Designing a nanobody against a YCII-related domain

The target is a YCII-related domain-containing protein, or one domain of it: MNAMRIVQATADSEAGRMPSQQELSEMGAFNEQLVAAGIMLAGEGLHATQRGRRIHFGGTAPTVEAGPFGPASEQIAGCWLWDVRSLDEAVEWASRAPLR

The starting nanobody, numbered sequentially along its chain, is: QVQLVESGGGLVQPGGRLRLSCAASGFTFSRYTMQWYRQSPGTERELVAAINSLGTETDYGDSVKGRFTISRDNAKTTVYLEMNSLKPEDTATYYCSAYSIVLFYWGRGTQVTVSS

Co-folded model of the target and the binder:
């Protein structure tokens, strides 16, 4: 089955700050595990929400809201698409992600 | 199809210099942090250098700081590693890598050998 793992934004990702050496190392190892297990289908990081747009369909015509959007913990920074055997398997992999 | 192709490796004497290049294709290069990693047989892969998507921030492993310089050319979709004052300890396979929040891409590597 396909599962989408959404990664929340942080103050750092919204500011476009350089990933730390620790982040690069830990995320690299996690990515290698996902690929080796045959789970990784796709992944993508987004620009910070300052460059984002939201379209609201609540009225008679859609309206457009420009970013930035806050708080960062409620925003999307990226996602994975995984091929897993069950939702429980996806939860197990997601729990190993070195996100903070 | 994503590709990262390293070049510029070779054999060099201690104190020498090399310039590595990594040509990238198949993804939006300007959105990615670019890195150089290295690995010797029997060791873990270690981060050598990283540069953010705009080229405005860089970071280096402690063992190469002051000797190596990472740079990027977004118009040519290429990342570089200038390697100066090379030591035998710098002997390794050097890998180009791209990172965007959740996803890594890896090159095939180029060999650097520093031998007296």
């Amino acid at each position: 089955m396909n599962a989408m793992r959404i990664v929340q934004a942080t103050a750092d990702s919204e500011a476009g700050r350089m990933p730390s050496q620790q982040e690069l190392s830990e995320m690299g190892a996690f990515n290698e595990q996902l690929v080796a297990a045959g789970i990784m289908l796709a992944g993508e990081g987004l620009h910070a929400t300052q460059r984002g747009r939201r379209i609201h369909f609540g009225g008679t015509a859609p309206t457009v809201e420009a970013g930035p959007f806050g708080p960062a913990s409620e925003q999307i920074a990226g996602c994975w698409l995984w091929d897993v055997r069950s939702l429980d398997e996806a939860v197990e992999w997601a729990s190993r992600a070195p996100l903070r | 199809q994503v590709q990262l192709v390293e070049s510029g490796g070779g054999l060099v004497q201690p104190g020498g210099r090399l310039r590595l290049s990594c040509a990238a294709s198949g993804f939006t290069f300007s959105r990615y942090t670019m890195q150089w990693y290295r690995q010797s047989p029997g060791t873990e892969r270690e981060l050598v250098a990283a540069i953010n998507s705009l080229g405005t921030e860089t970071d280096y492993g402690d063992s190469v700081k002051g000797r190596f310089t990472i740079s990027r050319d977004n118009a040519k979709t290429t990342v570089y590693l200038e390697m100066n004052s090379l030591k035998p300890e710098d002997t390794a396979t050097y890998y180009c890598s791209a990172y965007s929040i959740v996803l890594f891409y890896w090159g095939r590597g180029t060999q650097v050998t520093v031998s007296s």

All structures and outcomes here are model predictions, so experiments might tell a different story.

We begin with Glu57Arg in the nanobody's CDR2, where the glutamate rests against target Met18 and hydrogen bonds to its backbone. The result is a large predicted loss. No reliable complex emerges, perhaps because arginine cannot accept a hydrogen bond as glutamate does. The starting design remains our baseline, which we replace only when a design ranks better.

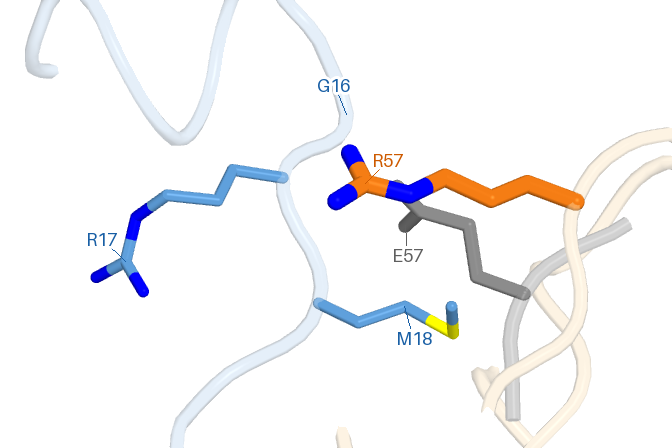
Glu57Arg is shown near target Gly16, Arg17 and Met18, with the old side chain gray, the new one orange and target residues blue. Throughout, dashed lines are the polar contacts of just the one model drawn; the discussion ignores those that don't recur across predictions.

Next comes Val102Gly in CDR3. This valine nestles among target Val7, Gly43, Glu44, Gly78, Cys79 and Trp80, while its backbone hydrogen bonds to Asn31 and Trp80. Predicted binding is reduced. Glycine keeps only the bond to Trp80, and new contacts elsewhere apparently cannot make up for the missing side chain.

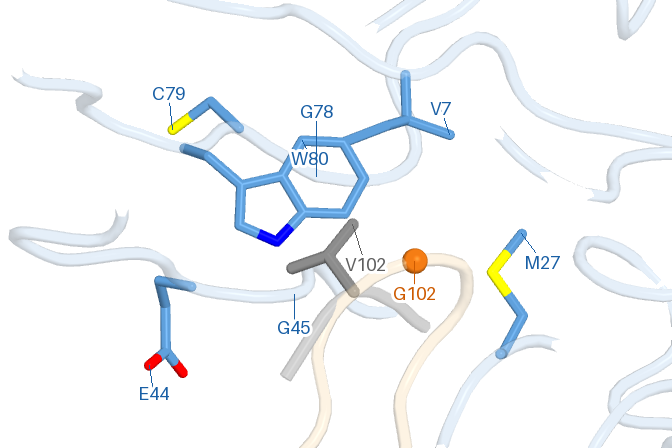
Val102Gly is shown among target residues including Val7, Gly78 and Trp80.

Now take two changes together, Asn52Glu in CDR2 and Leu103Arg in CDR3. The asparagine touches target Met18, and the leucine touches target Met40 and Gly43. This design ranks far worse. With no dependable structure and two new charges, we cannot tell from this design alone which is responsible.

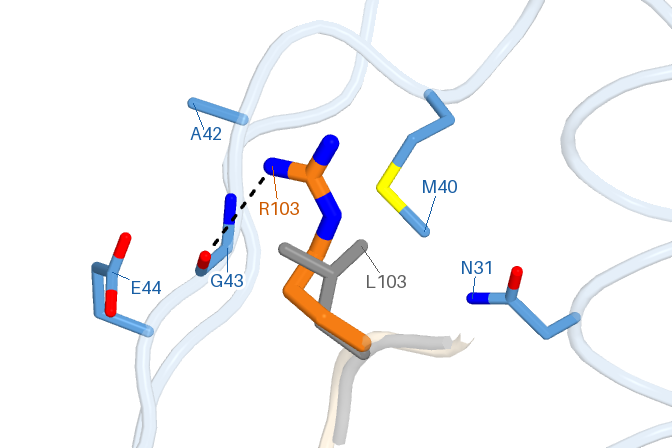
Leu103Arg, one of the pair, is shown near target Asn31, Met40 and Gly43.

Another pair is Val102Phe and Leu103Tyr, replacing the valine beside target Val7 and Trp80 and the leucine beside target Met40. Predicted binding is sharply reduced. The nanobody cannot be placed with confidence. Two aromatic rings may crowd this site, though neither change is tested alone.

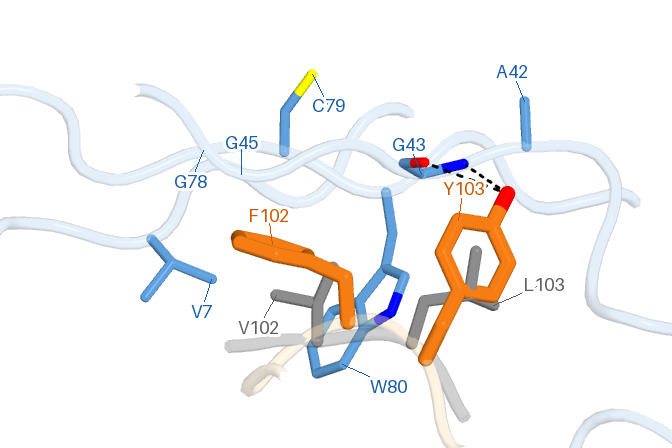
Val102Phe and Leu103Tyr appear with target Val7, Gly43 and Trp80.

Back in CDR2, Ala50Asp replaces a methyl group that lies against target Met18. The change is predicted to be very harmful. The binding arrangement becomes uncertain, plausibly because burying a charge beside a nonpolar methionine is costly.

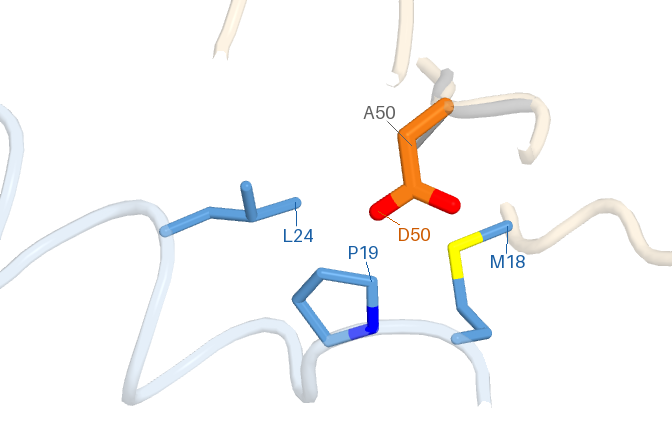
Ala50Asp is laid onto the baseline's pose beside target Met18, Pro19 and Leu24.

What about Phe104Val? This CDR3 ring lies along a target helix, touching Leu24, Met27, Gly28 and Asn31. The design ranks worse. We have no trustworthy structure, but valine is probably too short to cover that surface.

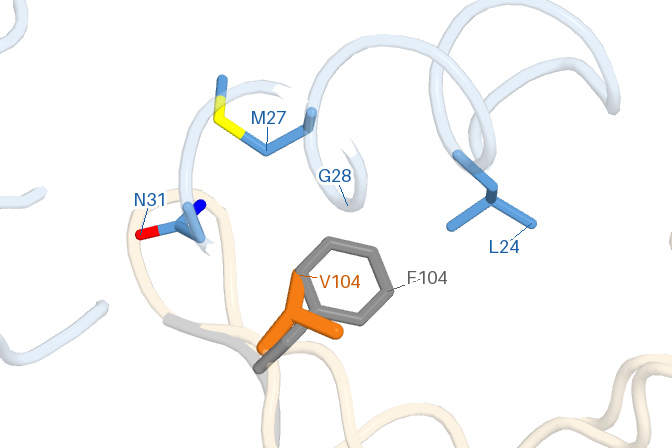
Phe104Val faces target Leu24, Met27, Gly28 and Asn31.

Now Leu103Arg appears alone, replacing the leucine that touches target Met40 and Gly43. It gives a predicted gain and joins the baseline. Arginine keeps both contacts, presumably through its hydrocarbon stem, and nanobody Tyr99 adds packing against target Glu23, though this hardly explains the gain. The earlier paired loss therefore seems to come from Asn52Glu, or from the combination.

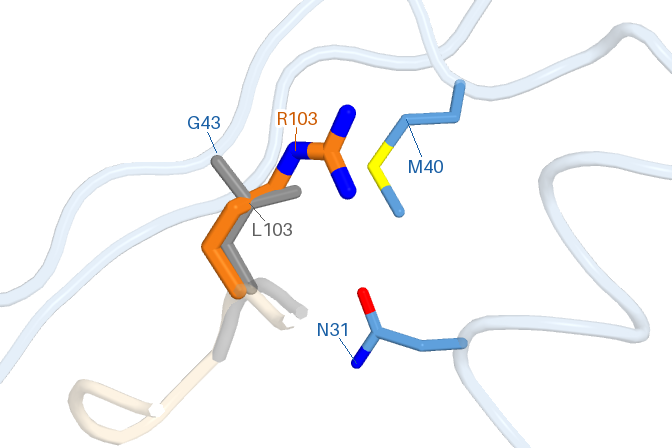
Leu103Arg is shown with target Asn31, Met40 and Gly43.

Nearby in CDR3, Ser100Asp changes a serine that only grazes target Gly45. Predicted binding is improved, and this change is carried forward too. Aspartate settles against Gly45 and hydrogen bonds to its backbone. That bond apparently outweighs both the like charge of nearby target Glu44 and some lost packing by neighboring nanobody residues.

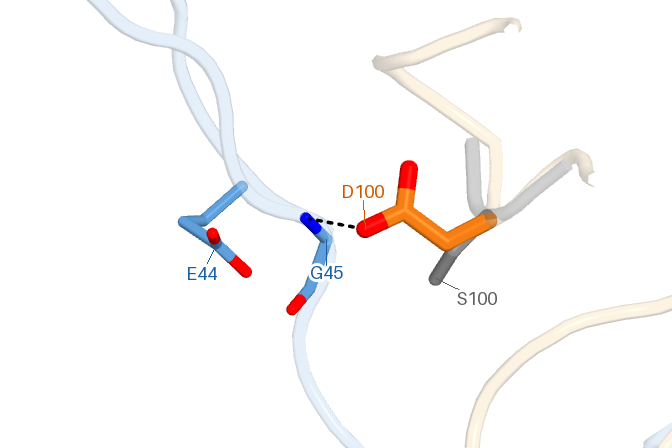
Ser100Asp sits beside target Glu44 and Gly45.

Tyr99Arg replaces a CDR3 ring that touches target Pro19, Glu23, Leu24 and Met27 and hydrogen bonds to Glu23. We see a large predicted loss. No convincing complex forms. Although arginine could pair with the glutamate, the largely nonpolar surroundings probably suit a ring better.

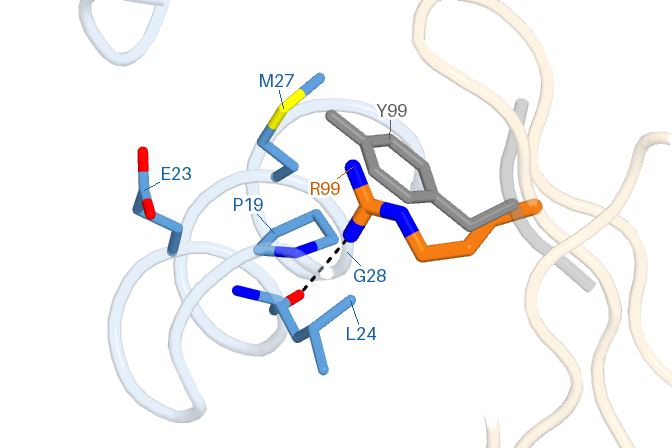
Tyr99Arg is shown with target Pro19, Glu23, Leu24 and Met27.

With Phe104Ser we return to the ring that, in this baseline, touches target Leu24, Gly28 and Asn31. The change is predicted to be harmful. Serine hydrogen bonds to Asn31 but no longer reaches the other two. As with valine, the likely cost is poorer coverage of the helix.

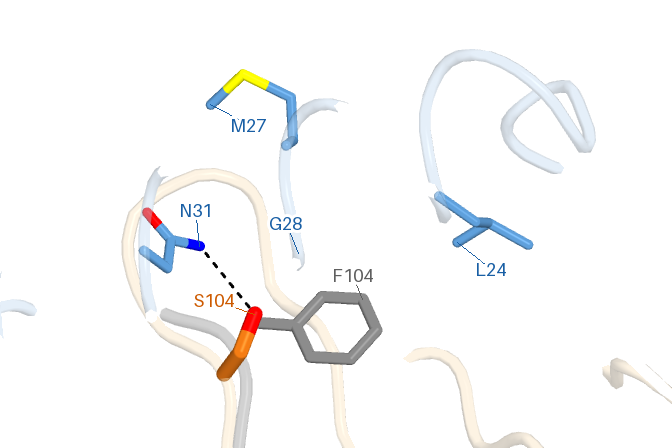
Phe104Ser faces target Leu24, Met27, Gly28 and Asn31.

Asp100Glu adds one carbon to the residue that bonds to the backbone of target Gly45. This design ranks worse. Glutamate still touches Gly45 but loses the hydrogen bond, suggesting that a negative charge needs the appropriate reach to be useful here.

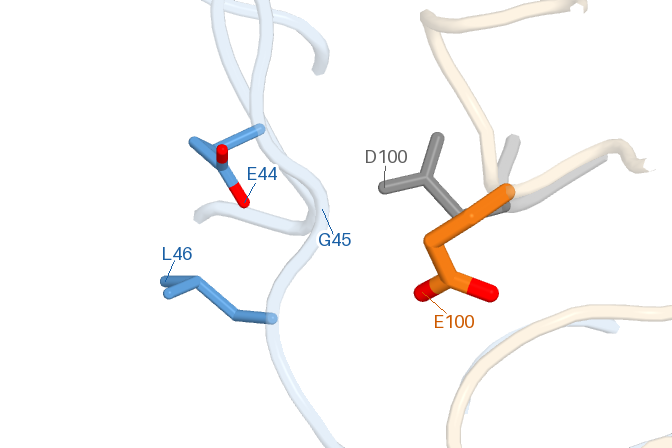
Asp100Glu appears beside target Glu44, Gly45 and Leu46.

Asp100Lys reverses the charge of that same aspartate, which lies against target Gly45 and close to Glu44. Predicted binding is greatly reduced. Lysine touches Gly45 without bonding to it. Meanwhile, nanobody Arg31 loses its salt bridge to target Glu44 and its bond to Gly45, and ends up near the like charge of target Arg51. The lysine may be pushing it away, undoing an existing network.

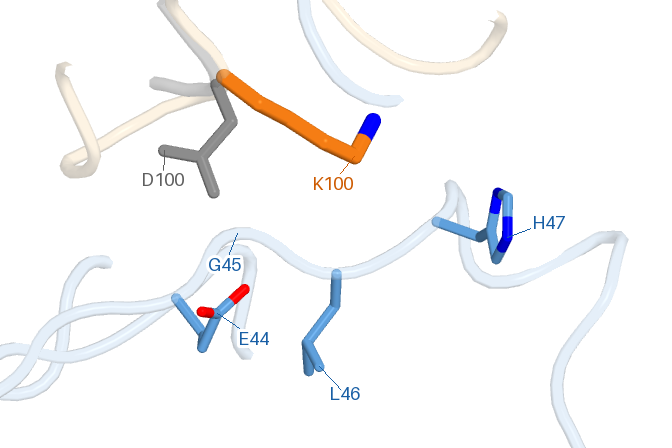
Asp100Lys is shown with target Glu44 through His47.

In CDR1, Thr33Ser removes a methyl group from a residue touching target Pro19. Predicted binding is essentially unchanged, so the baseline keeps threonine. Serine still reaches the proline, which suggests the methyl contributes little.

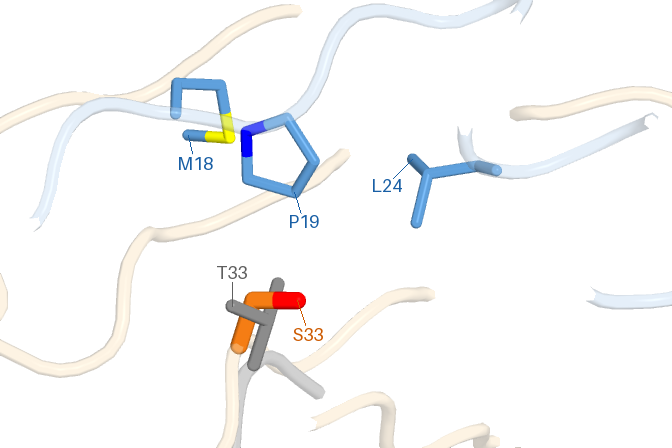
Thr33Ser lies near target Met18, Pro19 and Leu24.

Also in CDR1 is Arg31Tyr. The arginine forms a salt bridge with target Glu44, bonds to the Gly45 backbone and touches His47. The design ranks far worse. Tyrosine touches target His47 and hydrogen bonds to Arg51, but that seems a poor trade for the links to Glu44 and Gly45. Some packing elsewhere disappears as well.

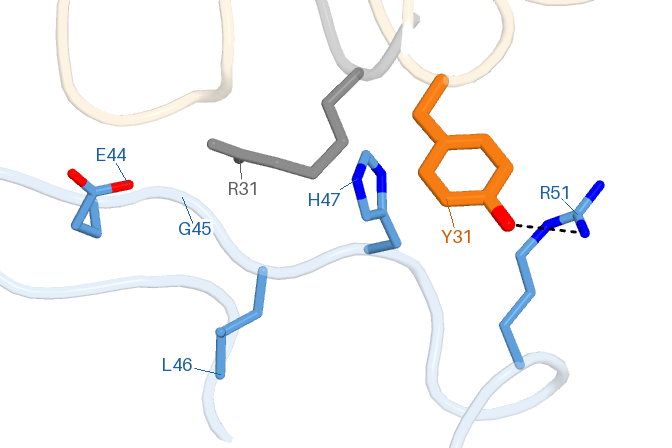
Arg31Tyr is shown with target Glu44, Gly45, His47 and Arg51.

Phe104Tyr adds a hydroxyl to the ring lying on target Leu24, Gly28 and Asn31. It is predicted to be harmless, with no clear gain, and phenylalanine stays. Tyrosine covers those residues plus Met27 and hydrogen bonds to the Leu24 backbone. Taken with valine and serine, this suggests that the ring is what counts.

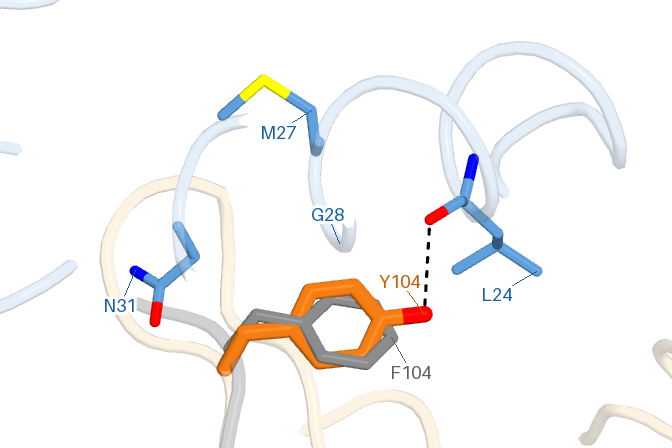
Phe104Tyr faces target Leu24, Met27, Gly28 and Asn31.

Now consider Ala50Gly in CDR2 with Ile101Arg in CDR3. The alanine touches target Met18, and the isoleucine touches target Ala77. Together they bring a predicted gain, and both enter the baseline. Glycine only brushes Met18, which nanobody Thr33 now contacts. Arginine reaches a different part of the target, resting against Ser13 and Pro19, bonding to the Arg17 backbone and forming a salt bridge with Glu23. Those contacts are a plausible explanation, but neither change is isolated, so the credit belongs to the pair.

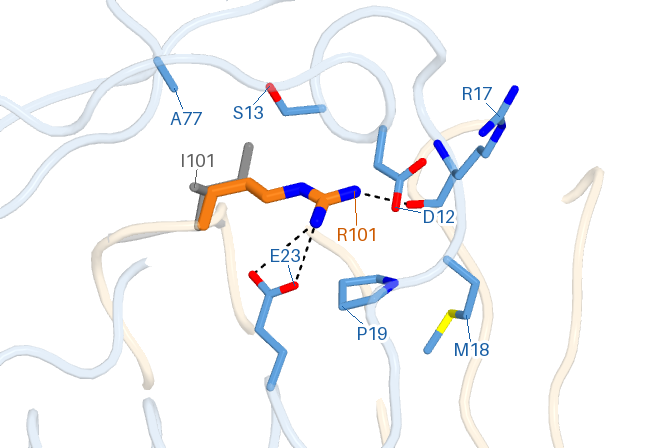
Ile101Arg, one of the pair, is shown with target Ser13, Arg17, Pro19, Glu23 and Ala77.

That design is the best overall. It carries Ala50Gly, Ser100Asp, Ile101Arg and Leu103Arg, ranks far better than the start, and has a confidently predicted interface.

Its sequence is: QVQLVESGGGLVQPGGRLRLSCAASGFTFSRYTMQWYRQSPGTERELVAGINSLGTETDYGDSVKGRFTISRDNAKTTVYLEMNSLKPEDTATYYCSAYDRVRFYWGRGTQVTVSS

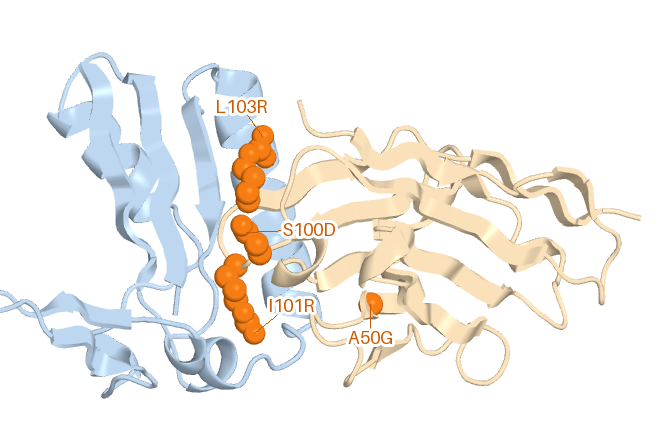
The whole final complex is shown with the target pale blue, the nanobody pale orange and side chains that differ from the start as orange spheres.

So what does this target want from a binder? The predictions favor a CDR3 with nonpolar packing at three positions: tyrosine at 99, a compact hydrophobic valine at 102, and an aromatic ring at 104 to cover the target helix. Around these, they favor well-placed polar groups. Nanobody Arg31 pairs with target Glu44, a short aspartate at 100 bonds to the target's Gly45 backbone, and glutamate at 57 bonds to its Met18 backbone. Arginine is preferred to leucine at nanobody position 103, and arginine at 101 is favored together with glycine at 50. Position 33 accepts threonine or serine.

On the nanobody, the predictions argue against shrinking 102 or 104, putting rings at both 102 and 103, placing aspartate at 50, and probably placing glutamate at 52. They also disfavor tyrosine at 31, arginine at 57 or 99, and longer side chains of either charge at 100. Even beside a target glutamate, a new positive charge appears useful only when it leaves the main packing and hydrogen bonds in place.